# Varying a nanobody against a Streptosporangiales aminotransferase

The target was an aminotransferase from Streptosporangiales, possibly a single domain of it.

Target sequence: MPEYPSQTPSVTVEAVGRKCPIPIIMLAARLHEVPIGAVIAVTADDPAAHADIPAWCRMKMHEFVTERPLGRGSAFHIRRMY

Starting nanobody, numbered sequentially along the chain: EVQLVESGGGLVQPGGSLTLSCAASGFTDSIIYMAWYRQAPGKKRELVAGIEDDGDADYADSVKGRFTISRDNAKNSVYLQMNSLRAEDTAVYYCAAVTYDYDGGEIETYWGQGTLVTVSS

All structures and binding effects described here were predicted by a model, and experiments might show otherwise.

## 1. Y102S

Y102, in the binder's CDR3, rested against target P21, and the first candidate replaced it with serine. Computed binding went down sharply, and the starting design remained the parent. The variant could not be placed reliably on the target. Serine was probably too small to cover the proline as the aromatic ring had.

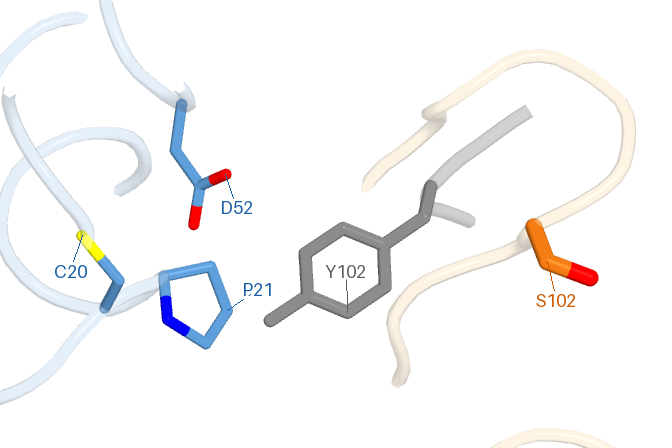
Y102S laid onto the parent's pose near target C20, P21 and D52, with the old side chain gray, the new one orange and target residues blue. Each close-up shows one of several predicted models, with close polar atoms joined by dashes; the discussion ignores those that don't recur across predictions.

## 2. G104T

This change put threonine in place of CDR3 residue G104, which only grazed target M59 and K60. The modelled interface improved, and the candidate became the parent. T104 made the same marginal contacts, so these did not explain the gain. Threonine may have restrained the loop, since it allows fewer backbone conformations than glycine.

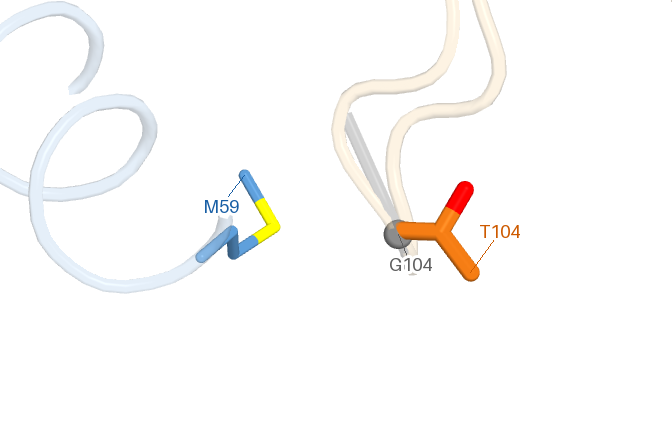
G104T beside target M59.

## 3. S30N+Y100Q+I107Y

Binder S30, in CDR1, had no consistent partner. In CDR3, Y100 lay against target P21, I24 and W56, and I107 against target I25. Together the three changes were expected to reduce affinity greatly, and the parent was kept. No dependable complex emerged. Losing a ring at 100 or adding bulk at 107 could have spoiled the hydrophobic fit, but the effects were not separable.

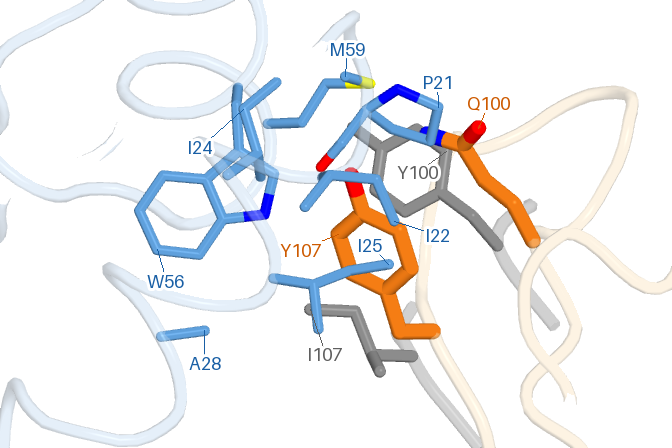
Y100Q and I107Y overlaid on the parent's pose, near target P21, I24, I25, A28 and W56.

## 4. I107V

Binder I107, which touched target I25, was shortened by one carbon to valine. Computed binding stayed about level, and the parent retained isoleucine. V107 met both I25 and A28 on the target helix, suggesting that either compact, branched side chain could fill this space.

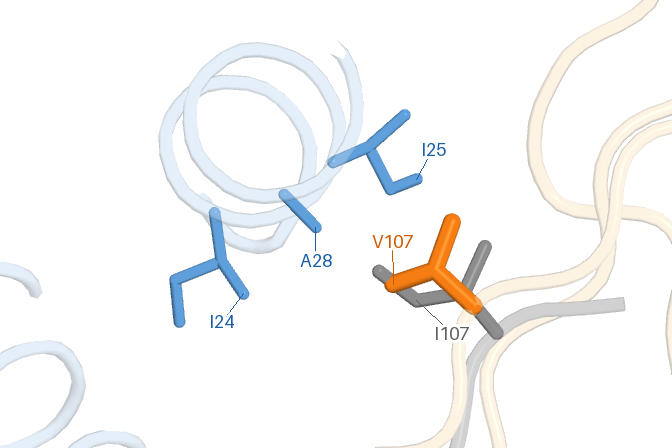
I107V with target I24, I25 and A28.

## 5. I107W

Next, the same isoleucine facing target I25 became tryptophan. The modelled interface deteriorated severely, and the change was dropped. The binder had no well-defined position on the target. Given that valine was tolerated, the large indole probably lacked room against the helix.

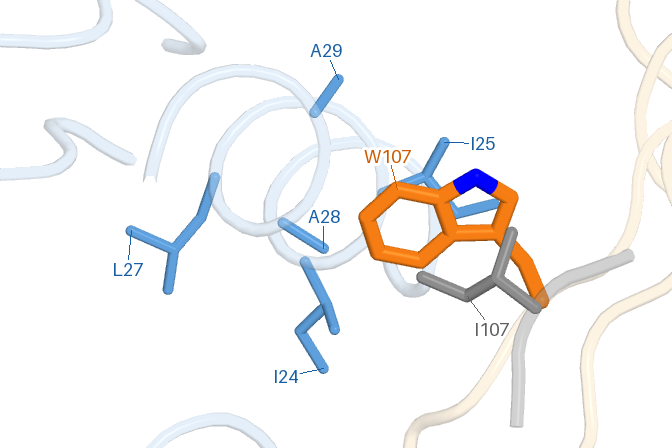
I107W superimposed on the parent's pose, by target I24, I25 and A28.

## 6. Y33R+D54T+G105P

This candidate altered all three binding loops. Y33 in CDR1 contacted target I22, D54 in CDR2 formed a salt bridge with target K19, and the backbone of G105 in CDR3 hydrogen-bonded to target W56. Computed binding fell steeply, leaving the parent in place. No binding arrangement could be trusted. Proline may have distorted CDR3, and the other changes made the binder more positive near a basic target loop, but none could be blamed individually.

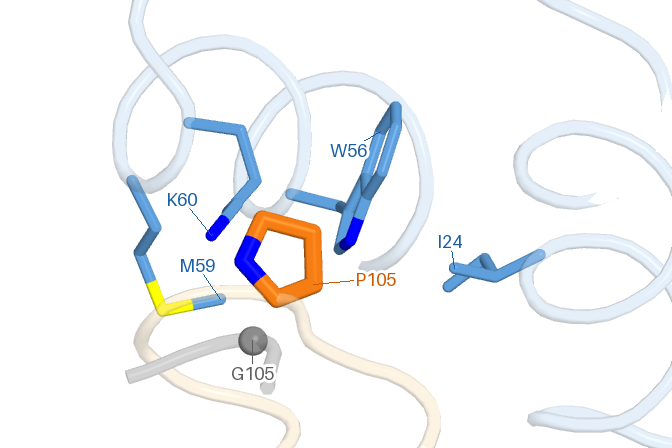
G105P laid onto the parent's pose among target I24, W56, M59 and K60.

## 7. E106I

Isoleucine replaced E106, the CDR3 residue that formed a salt bridge with target K60. A large reduction in affinity was predicted, so glutamate stayed. The model found no convincing complex, plausibly because a hydrocarbon side chain left the lysine without its neighbouring negative charge.

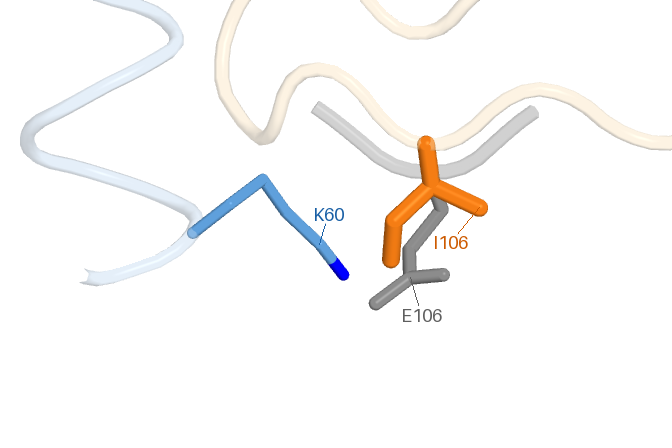
E106I set onto the parent's pose, opposite target K60.

## 8. G105W

Binder G105, with its backbone hydrogen bond to target W56, was changed to tryptophan. Computed binding went far down, and the candidate was set aside. Its placement was too uncertain to assign contacts. The close backbone approach to W56 may have required glycine's small size or its conformational freedom.

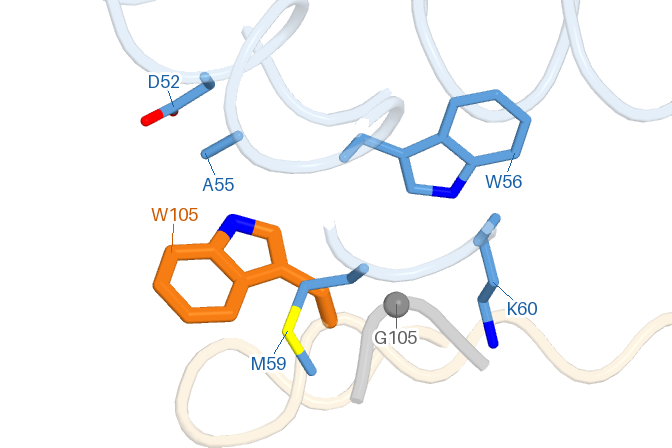
G105W near target D52, A55, W56, M59 and K60.

## 9. Y100V

The ring of binder Y100 spanned target P21, I24 and W56, and this candidate exchanged it for valine. The modelled interface deteriorated markedly, and the parent stood. No reliable binding mode was obtained. Hydrophobic character alone seemed insufficient, as valine probably could not reach across all three residues.

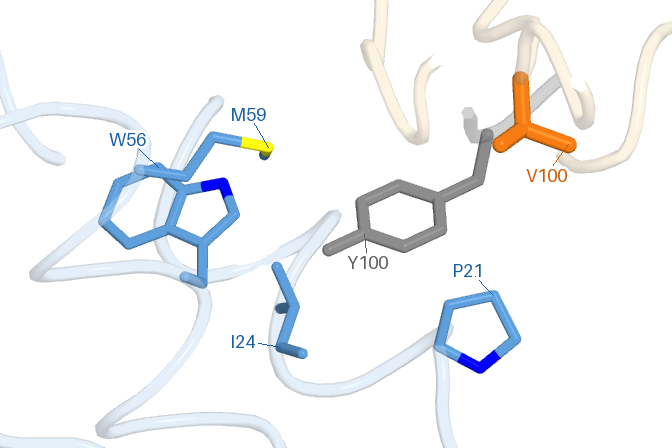
Y100V with target P21, I24, W56 and M59.

## 10. I32L

In CDR1, I32 leaned on target P21 and I25. Changing it to its isomer leucine was expected to reduce affinity, and the change was not kept. L32 still touched P21 but no longer I25, and a salt bridge between binder E52 and target K19 also disappeared. Moving the branch point apparently loosened the fit without supplying any contact in return.

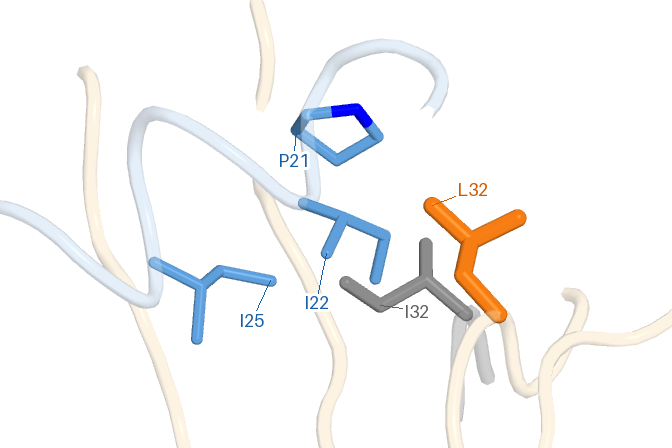
I32L beside target P21, I22 and I25.

## 11. I32W+D56Y+Y100F

Three binder positions received new aromatic side chains. In the parent, I32 touched target P21 and I25, D56 in CDR2 formed a salt bridge with target K19, and Y100 covered target P21, I24 and W56. Computed binding went up, and all three changes joined G104T in the new parent.

W32 kept both contacts, Y56 lay against target R18, and F100 added I25 to the tyrosine's three partners. The salt bridges from binder E52 and D54 to K19 were lost along with that from D56. Broader packing may have outweighed these charge pairs, although the gain could not be assigned to any one change.

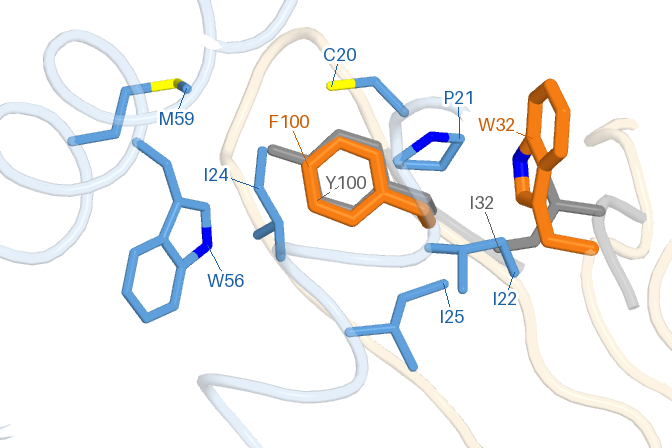
I32W and Y100F around target P21, I22, I24, I25 and W56.

## 12. Y102A

Binder Y102, still resting on target P21, was trimmed to alanine. This was expected to reduce affinity substantially, and tyrosine was retained. As with serine, the model could not settle on a complex, which again suggested that a small side chain could not stand in for the ring.

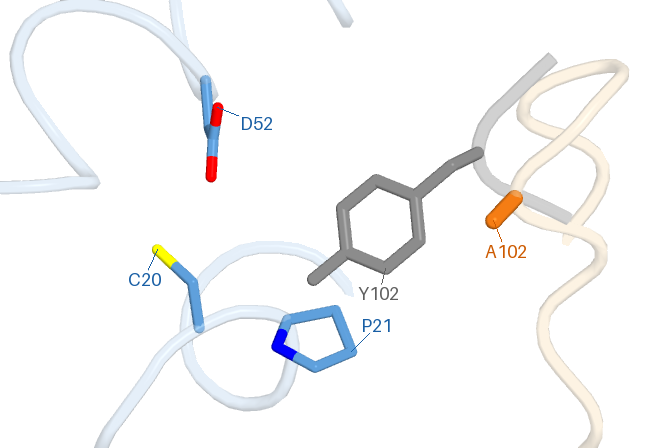
Y102A near target C20, P21 and D52.

## 13. Y102V

Valine then took the place of the same tyrosine over target P21. The modelled interface deteriorated greatly, and the parent was unchanged. V102 lost the contact with P21 and merely brushed target M59. Taken with serine and alanine, this pointed to a need for the reach or flat face of tyrosine.

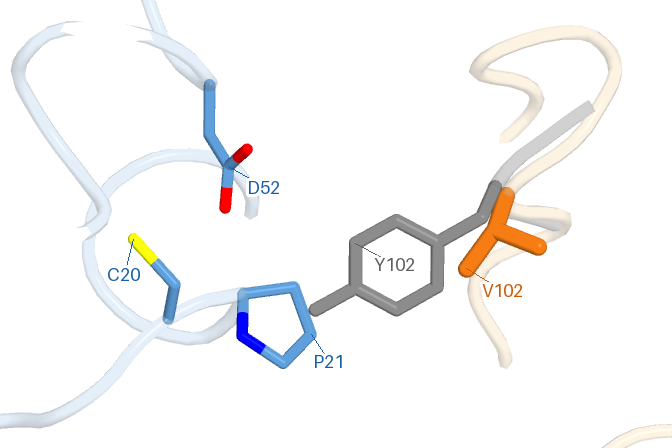
Y102V with target C20, P21 and D52.

## 14. Y56Q

In CDR2, Y56 lay against target R18, and this candidate substituted glutamine. Computed binding dropped heavily, so Y56 was carried on. Q56 only skimmed target G17 and R18. An aromatic ring offers arginine a broad surface, which a flexible amide probably could not match.

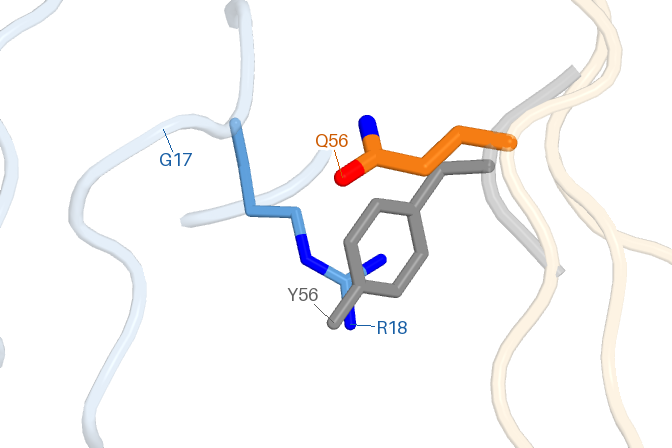
Y56Q beside target G17 and R18.

## 15. E52D

Binder E52, in CDR2, formed a salt bridge with target R18 and touched target I22. Shortening it to aspartate was expected to enhance affinity, and the candidate became the parent. Binder D52 preserved both interactions, while W32 lost its contact with target I25. The contacts therefore did not account for the gain, though the shorter acid may have held the same bridge at a lower cost in flexibility.

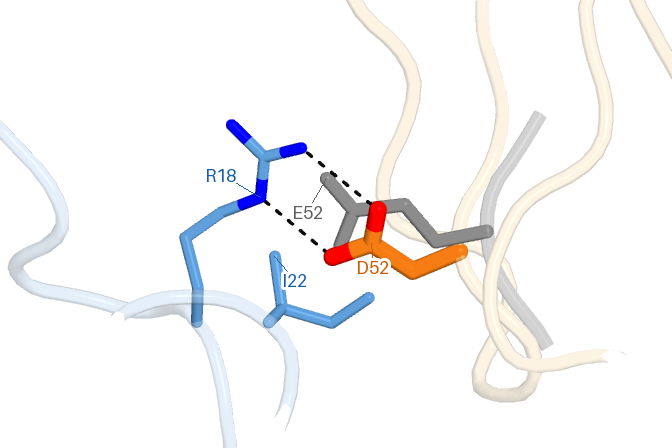
E52D with target R18 and I22.

## 16. F100K

Lysine replaced binder F100, which sat against target P21, I24, I25 and W56. Computed binding went down drastically, and phenylalanine remained. No credible complex was predicted, most likely because the change removed a ring and pushed a charge into a nonpolar patch.

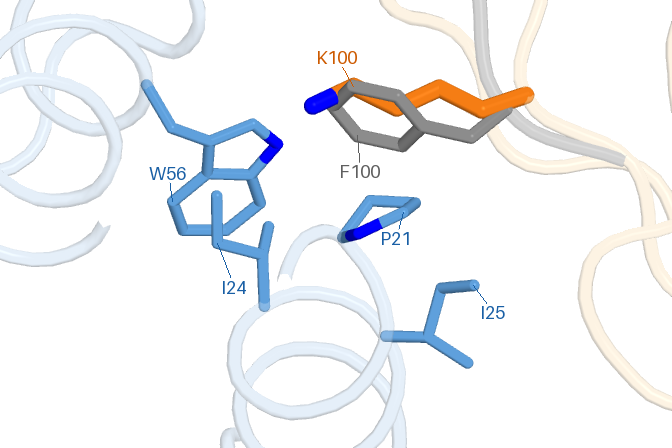
F100K overlaid on the parent's pose, facing target P21, I24, I25 and W56.

## The resulting design and the target's preferences

Candidate 15 was the best design, differing from the start by I32W+E52D+D56Y+Y100F+G104T. Its computed binding was far better than that of the starting nanobody, and its interface was predicted with confidence.

Final sequence: EVQLVESGGGLVQPGGSLTLSCAASGFTDSIWYMAWYRQAPGKKRELVAGIDDDGYADYADSVKGRFTISRDNAKNSVYLQMNSLRAEDTAVYYCAAVTFDYDTGEIETYWGQGTLVTVSS

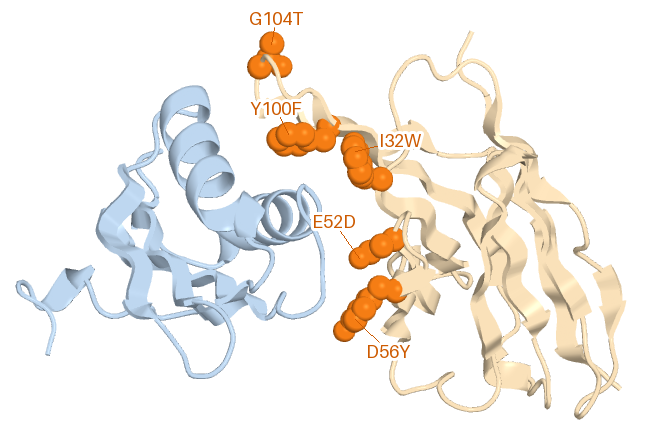
The whole final complex, with the target pale blue, the binder pale orange and side chains that differ from the start as orange spheres.

The predictions favored aromatic cover for the hydrophobic patch formed by target P21, I24, I25 and W56. That meant phenylalanine or tyrosine at binder position 100 and tyrosine at 102. Binder W32 also met P21, although tryptophan was never tested alone. Binder V98 and I107 rested on I25, with valine serving about as well as isoleucine at 107.

Around this patch, the favored binder engaged target R18 with two acids, D52 and D58, and the ring of Y56, whereas salt bridges to target K19 appeared dispensable. In CDR3, the predictions preferred threonine over glycine at 104, glycine at 105 for the backbone hydrogen bond to target W56, and glutamate at 106 opposite target K60.

They argued against smaller nonaromatic residues at binder positions 100 and 102, lysine at 100, tryptophan at 105 or 107, leucine at 32, glutamine at 56, and a nonpolar replacement for the acid at 106.